The target is GTP-dependent dephospho-CoA kinase from Archaea.

Target sequence: MSTASSPSGLDESFPKDDLVLPDDLRDELARPIGRFVSAWALRKHLEGASRVVTVGDVVTITLLQMGMVPDVAVFDYKTQRSEEYASKARISKMDGRLVKVENPPARITKAMWNAVKEAVRAEDTVKVEVSGEEDLAALVAIIYAPEGAQVIYGIPNKGLMVVGVDRDSRALASAAVKRMIR

Starting minibinder sequence: MTPREREERLVAELAEEHPELFKEFLRQYAEELGIEVHDLDDPASLAASMAILVANKEARRKFLAFLAEQ

Predicted structure:
């Protein structure tokens, strides 16, 4: 029986293989899902969220410094200046069940897909440590997180994005990953 | 709107309106306040630092005092 997390015909065996970002879609998939948020609005936006998901080291650290612990944090211990030990310490000290996955650039491996899918559907705090690149995990989180979840990620040179998970944002994320099937 | 929320909004608006003063504030006070600062020239990183500042009462009050001295 399908669940609310089975939108647009993505069945239990999806993905069959790793999903690969086509070179010609890179700019299109850089288009934001969600809305840029002002600093004041971020905390207000997250009030009442059924689940809070951060994708990226900077956004994860930001929430922690705001006194908020995300329910799911996806990170790779890399930022443009991420070699600083302070960044690693804050995330490493965050409580949560640690899941480690490999995800080479320009793709979503089956391992990352399944780890993020299970993390956003769980009821505990989950830390998904990615060896490689973690940014496309936001698409997986939007597809499978419960309605009313908030997914936060950064767009370099633009700002912080927040996605409220609903039918429309799931449809956008599902459409994006379907272009990666090959 | 609570007094805290009014202060948070005011501080956010001032930081957004005066981004170069906000960057200078972070250079001078971020370490003392325990605020982690990333790339100040990246708008996403700057927005992150603003969100941290807005959430921290001591940081809000120090930023307002800093601005009053300019």
């Amino acid at each position: 029986m399908s669940t609310a997390s089975s939108p647009s015909g993505l069945d239990e065996s999806f993905p069959k293989d790793d999903l690969v970002l086509p070179d010609d879609l890179r700019d299109e998939l850089a288009r934001p899902i969600g809305r840029f948020v002002s600093a004041w609005a971020l905390r207000k936006h997250l009030e009442g969220a059924s689940r809070v998901v951060t994708v990226g080291d900077v956004v994860t650290i930001t929430l922690l410094q705001m006194g908020m612990v995300p329910d799911v944090a996806v990170f790779d211990y890399k930022t443009q200046r991420s070699e600083e030990y302070a960044s690693k310490a804050r995330i490493s000290k965050m409580d949560g069940r640690l899941v480690k996955v490999e995800n080479p650039p320009a793709r979503i491996t089956k391992a990352m897909w399944n780890a993020v899918k299970e993390a956003v559907r769980a009821e505990d705090t989950v830390k998904v440590e990615v060896s490689g690149e973690e940014d496309l995990a936001a698409l997986v989180a939007i597809i499978y997180a419960p309605e009313g979840a908030q997914v936060i990620y950064g767009i370099p040179n633009k700002g912080l994005m927040v996605v409220g998970v609903d039918r429309d944002s799931r449809a956008l994320a599902s459409a994006a990953v379907k272009r990666m099937i090959r | 709107m609570t007094p805290r929320e009014r202060e948070e909004r005011l501080v956010a608006e001032l930081a957004e309106e005066h981004p170069e003063l906000f960057k200078e504030f972070l250079r001078q006070y971020a370490e003392e306040l325990g605020i982690e600062v990333h790339d100040l020239d990246d708008p996403a990183s700057l927005a992150a630092s603003m969100a941290i500042l807005v959430a921290n009462k001591e940081a809000r009050r120090k930023f307002l005092a800093f601005l009053a001295e300019q």

All structures and binding outcomes described here are computed predictions, not measurements.

## Variant 1: Ile52Val

Predicted binding improves over the starting design after Ile52Val. On the binder's third helix, valine touches target Thr62 and Gln65 just as isoleucine does, while binder Glu36 gains packing against target Gln65 and Arg90. Removing a carbon may let the surfaces settle together more comfortably. This variant becomes the reference, the best design so far, on which new substitutions are made.

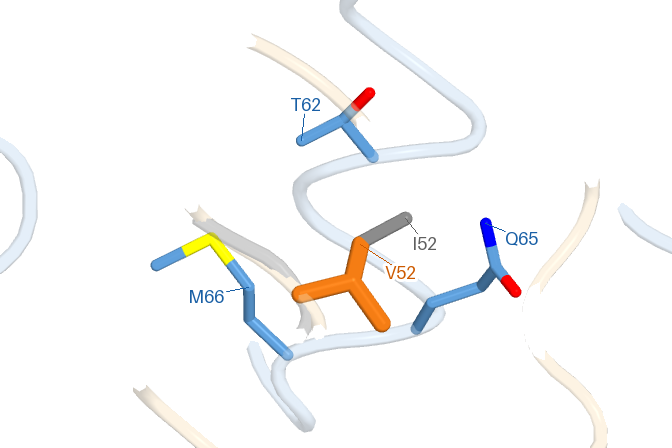
Ile52Val, with the old side chain in gray, the new one in orange, and target Thr62, Gln65 and Met66 in blue. In every panel, a dashed line is a polar contact in that particular model; some don't hold up in repeat predictions, and the text doesn't count them.

## Variant 2: Arg9Lys

The Arg9Lys variant's modelled binding parallels that of the reference. Either side chain extends from the binder's first helix to lie against target Trp40. Both are long and positively charged, which may make them interchangeable beside an aromatic ring. The reference keeps Arg9.

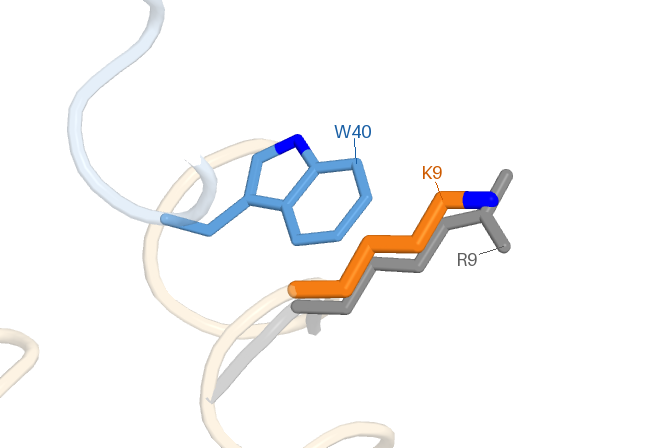
Arg9Lys beside target Trp40.

## Variant 3: Glu36Ile

The predicted effect of Glu36Ile on binding is an improvement. In this binder loop, glutamate forms a salt bridge with target Arg90 and a hydrogen bond with target Ser87. Isoleucine gives those up and nestles against target Ile61, Gln65 and Ala86, preserving the backbone hydrogen bond to Gln65.

Polar contacts must compete with water, so covering a nonpolar patch may be worth more here than pairing charges. Ile36 is carried forward.

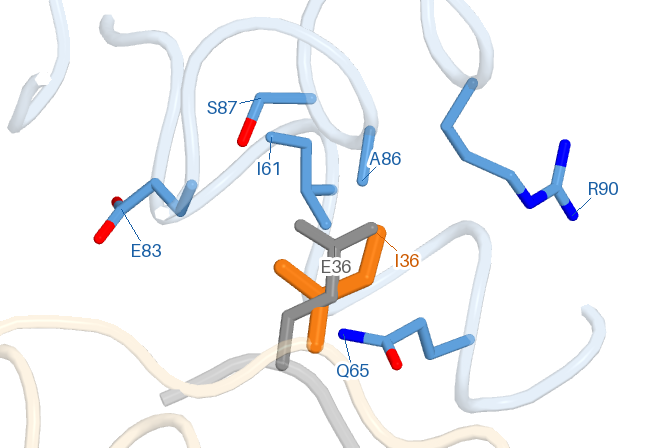
Glu36Ile with target Ile61, Gln65, Ala86, Ser87 and Arg90.

## Variant 4: His38Phe

Against the reference, His38Phe likely wins on computed binding. Histidine, in the same binder loop, rests on target Val58 and Ile61. Phenylalanine retains those partners and reaches target Thr79, and its less polar ring plausibly suits this largely hydrophobic patch. Although binder Glu5 loses its salt bridge to target Lys44, Phe38 joins the reference.

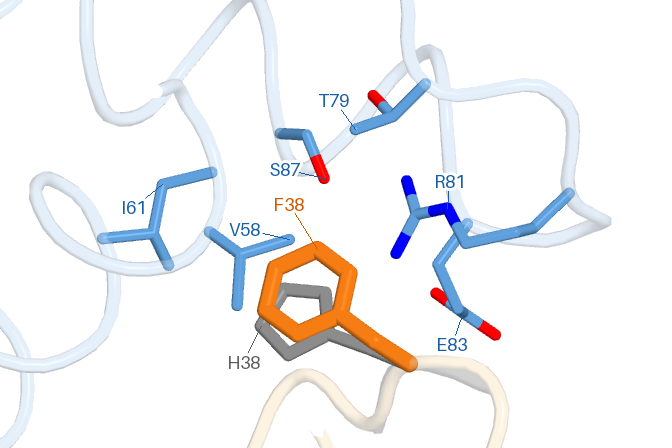
His38Phe near target Val58, Ile61 and Thr79.

## Variant 5: Ala44Thr

Ala44Thr produces essentially unaltered binding in the prediction. Alanine on the binder's third helix sits against target Gly159. Threonine also meets target Gly154 and hydrogen-bonds to the backbone of target Ile155 and Gly159, while binder Pro43 loses touch with target Lys158. The new bonds may only repay the cost of taking polar groups out of water. Ala44 stays.

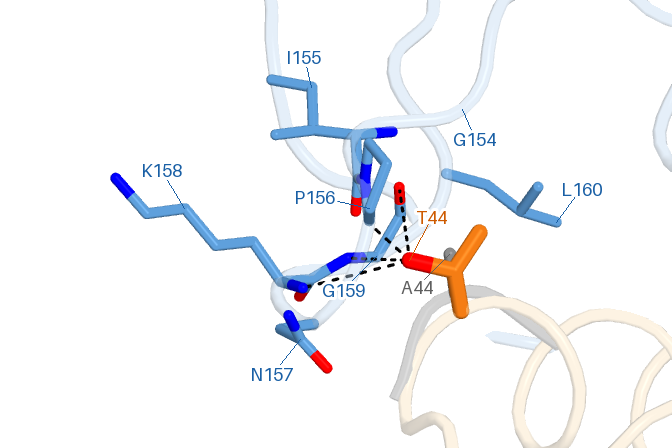
Ala44Thr alongside the target stretch from Gly154 to Leu160.

## Variant 6: Phe38Glu

With Phe38Glu, the design is expected to be a far poorer binder than the reference. The loop residue still touches target Val58 but loses Ile61 and Thr79, instead making a backbone hydrogen bond to target Arg81 and a hydrogen bond to target Ser87. These apparently cannot compensate for removing the ring and placing a charge beside nonpolar side chains. The reference keeps Phe38.

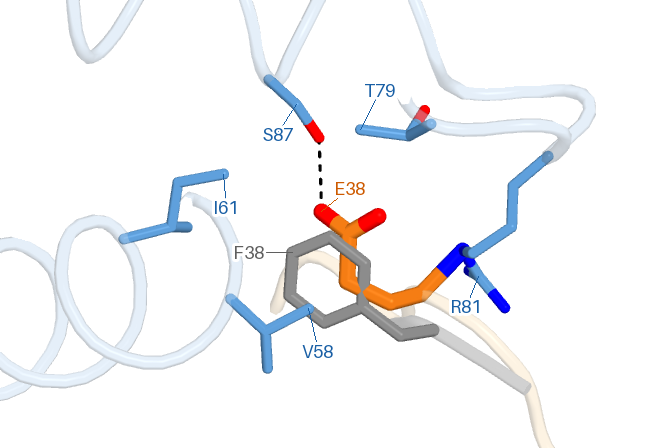
Phe38Glu with target Val58, Ile61, Thr79, Arg81 and Ser87.

## Variant 7: Pro43Ala + Ala47Leu

Modelled binding improves after Pro43Ala + Ala47Leu, both on the binder's third helix. Ala43 keeps proline's contacts with target Asn157 and Lys158. At position 47, where alanine reaches only target Leu160, leucine extends to target Ser38 and Ala39 as well.

Leucine filling spare room is an appealing explanation, but neither substitution is tested alone, so the credit belongs to the pair. Both enter the reference.

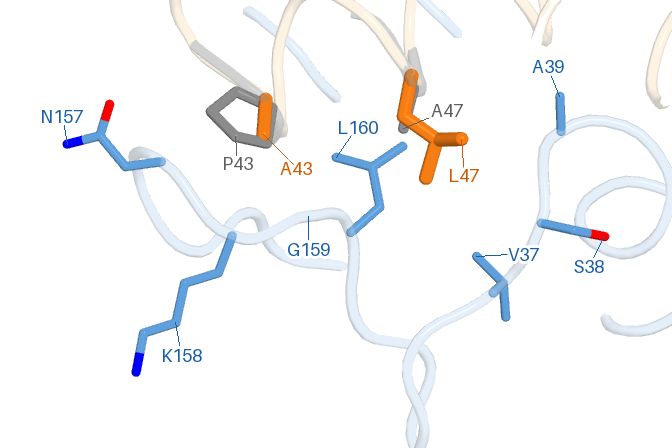
Pro43Ala + Ala47Leu with target Ser38, Ala39, Asn157, Lys158 and Leu160.

## Variant 8: Glu13Asp

The Glu13Asp variant matches the reference in predicted binding. Neither side chain makes lasting contact with the target from this spot on the binder's first helix, so shortening it while keeping its charge probably leaves the interface undisturbed. Glu13 remains.

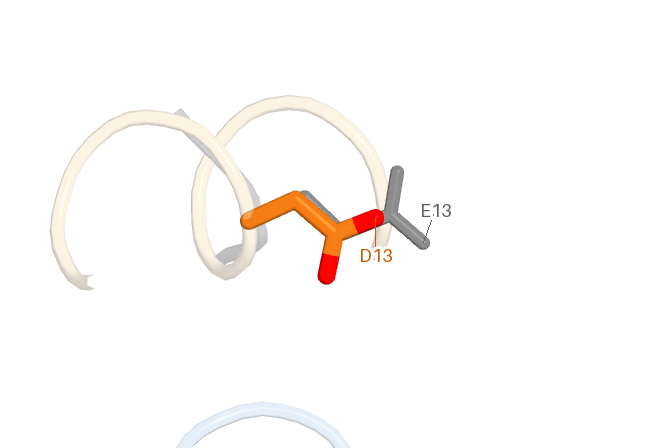
Glu13Asp, with no target residue near enough to be drawn.

## Variant 9: Phe38His + Leu53Val

Judged against the reference, the computed effect of Phe38His + Leu53Val on binding is neutral. In the binder loop, histidine holds on to target Val58 and Ile61, loses Thr79 and adds a hydrogen bond to target Glu83. Position 53, on the third helix, has no consistent target partner before or after.

Nearby, binder Gly34 gains a backbone hydrogen bond to target Gln65, and binder Ile36 meets target Arg90. The gains and losses may cancel out. Neither substitution is kept.

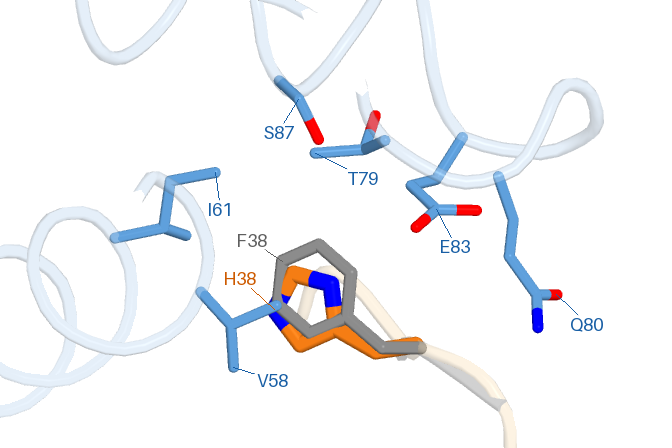
Phe38His with target Val58, Ile61, Thr79 and Glu83.

## Variant 10: Glu8Gly + Ala43Met

Glu8Gly + Ala43Met likely ties with the reference on predicted binding. Position 8, on the binder's first helix, only grazes target Trp40 as either residue. Methionine at 43 touches the same target residues as alanine, Asn157 and Lys158, so its extra length finds no new partner.

Elsewhere, binder Ile36 picks up target Arg90, binder Leu47 loses target Ser38 and Leu160, and binder Glu16 loses its hydrogen bond to the backbone of target Ala39. The contacts do not make clear why this comes out even. The reference is unchanged.

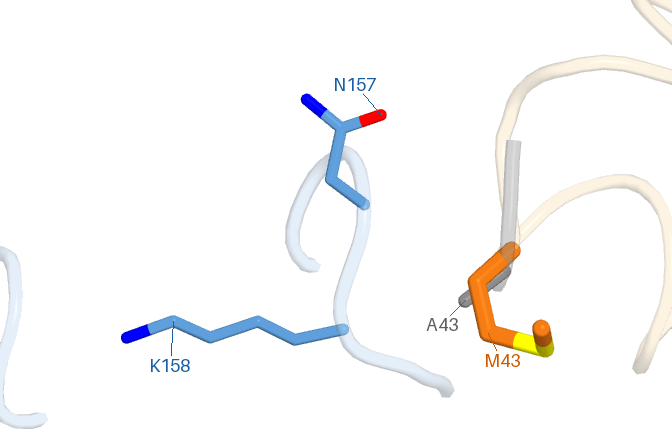
Ala43Met beside target Asn157 and Lys158.

## Variant 11: Val52Gly

Val52Gly produces much weaker modelled binding. Where valine fits against target Thr62 and Gln65, glycine merely brushes Gln65. Along the same helix, binder Ala51 loses target Ala39 and binder Leu47 trades target Ser38 for Gly159, while binder Ile36 and Phe38 gain contact with target Ser87.

Glycine probably leaves a gap and may also loosen the helix. Since valine also beats the larger isoleucine, this position seems to prefer an intermediate size. Val52 stays.

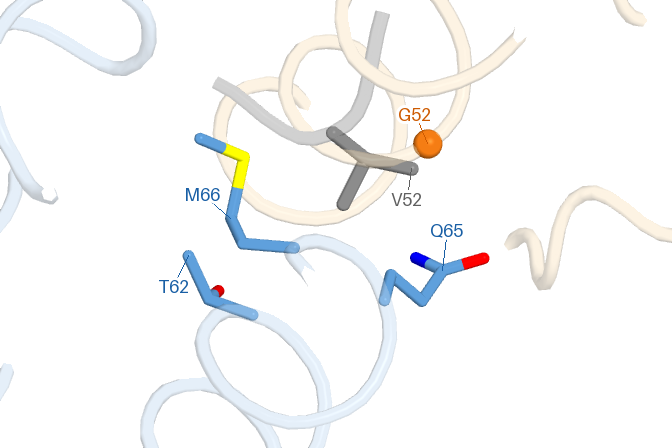
Val52Gly opposite target Thr62, Gln65 and Met66.

## Variant 12: Phe38His

With Phe38His alone, the binder is predicted to be on par with the reference. Histidine covers target Val58 and Ile61 but does not reach Thr79.

Phenylalanine beats histidine in variant 4, before the substitutions at binder positions 43 and 47, and the contacts do not explain why that edge is absent here. The safer inference is that this patch favors a ring, with the choice of ring mattering less. Phe38 is retained.

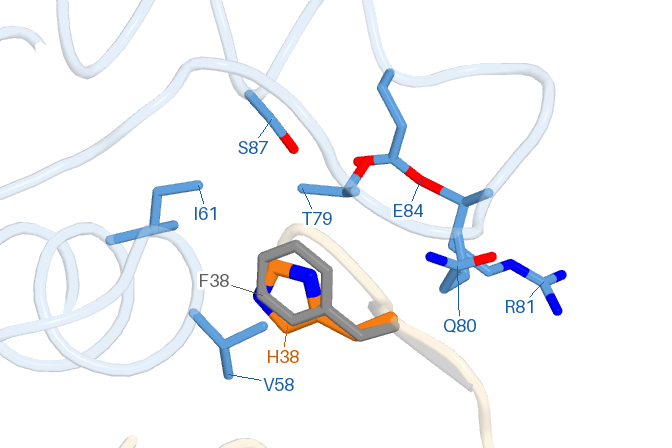
Phe38His near target Val58, Ile61, Thr79 and Gln80.

## Variant 13: Ala44Ile

Computed binding deteriorates after Ala44Ile. Beyond alanine's contact with target Gly159, isoleucine presses against target Gly154, Ile155 and Leu160, but binder Asp42 loses its hydrogen bond to the backbone of target Asn157.

This part of the third helix lies close to the target backbone. Alanine fits and threonine can offer hydrogen bonds, whereas the bulkier isoleucine may crowd polar groups it cannot satisfy. The reference keeps Ala44.

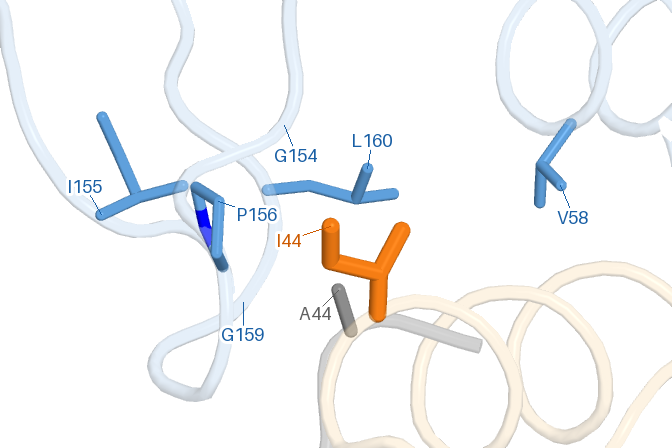
Ala44Ile with target Gly154, Ile155, Gly159 and Leu160.

## Variant 14: Arg9His

The Arg9His variant's expected binding parallels that of the reference. Histidine leans on target Trp40 from the first helix, as arginine and lysine do. Because histidine is usually uncharged, the tie suggests that this contact does not depend on a positive charge. Arg9 remains.

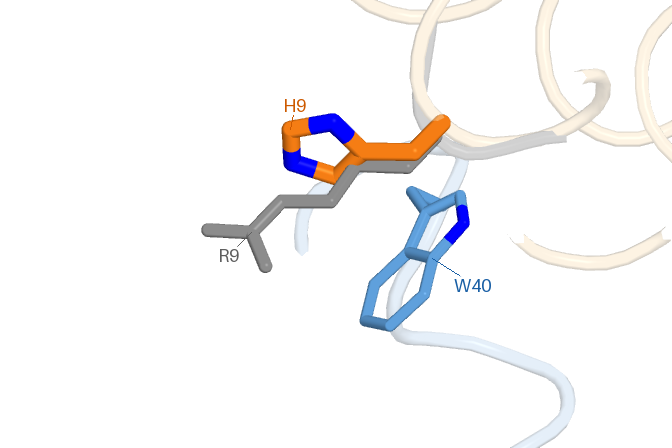
Arg9His next to target Trp40.

## Variant 15: Ala51Met

The predicted effect of Ala51Met on binding is neutral. Alanine on the third helix touches target Ala39, while methionine also spreads across target Val37, Leu42, Thr62, Met66 and Leu160. Binder Leu47 exchanges target Ser38 for Gly159, and binder Ile36 gains target Arg90. The cost of confining a flexible side chain may offset the broader contact. Ala51 is kept.

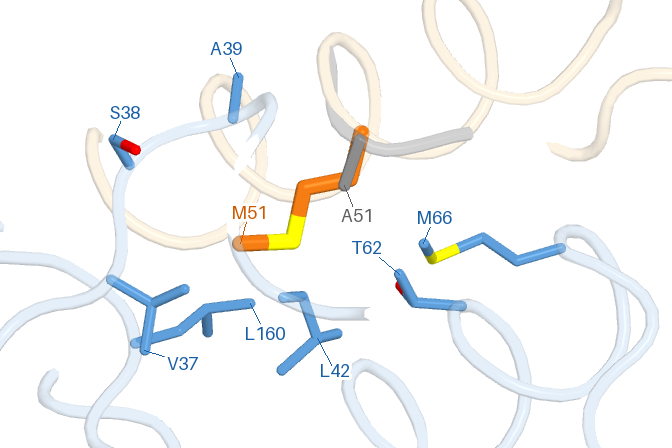
Ala51Met among target Val37, Ala39, Leu42, Thr62, Met66 and Leu160.

## What the target wants

The best design overall is variant 7, which carries Glu36Ile + His38Phe + Pro43Ala + Ala47Leu + Ile52Val. Its predicted binding is far better than that of the starting design, and its interface is modelled with confidence.

Final sequence: MTPREREERLVAELAEEHPELFKEFLRQYAEELGIIVFDLDDAASLLASMAVLVANKEARRKFLAFLAEQ

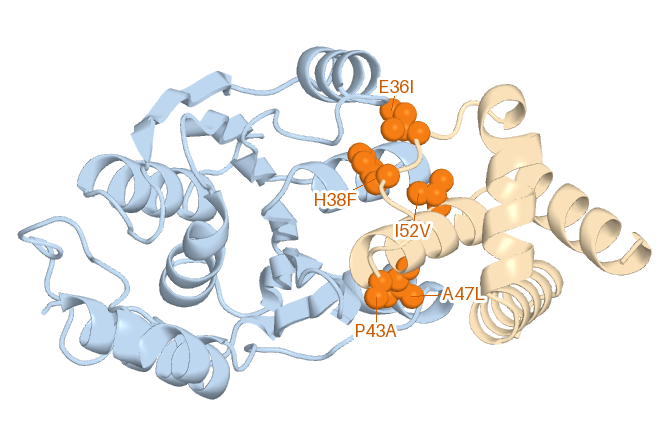
The final complex, with the target in pale blue, the binder in pale orange and the side chains that differ from the start as orange spheres.

The predictions favor a binder whose loop covers the nonpolar patch around target Val58, Ile61 and Ala86. That means a hydrophobic residue such as isoleucine at binder position 36, even at the expense of a salt bridge, and a ring at 38, where phenylalanine does at least as well as histidine.

On the binder's third helix, they favor side chains sized to the available space: valine at 52 against target Thr62 and Gln65, and alanine or threonine at 44 against target Gly159. Alanine at 43 and leucine at 47 are favored as a pair, with the leucine spanning target Ser38, Ala39 and Leu160. Alanine is enough at 51. The first helix appears more forgiving, with arginine, lysine or histidine at 9 serving about equally against target Trp40.

Above all, the predictions argue against glutamate at binder position 38 and glycine at 52, and less strongly against a bulky nonpolar residue at 44. As positions 44 and 51 show, touching more of the target does not by itself improve predicted binding.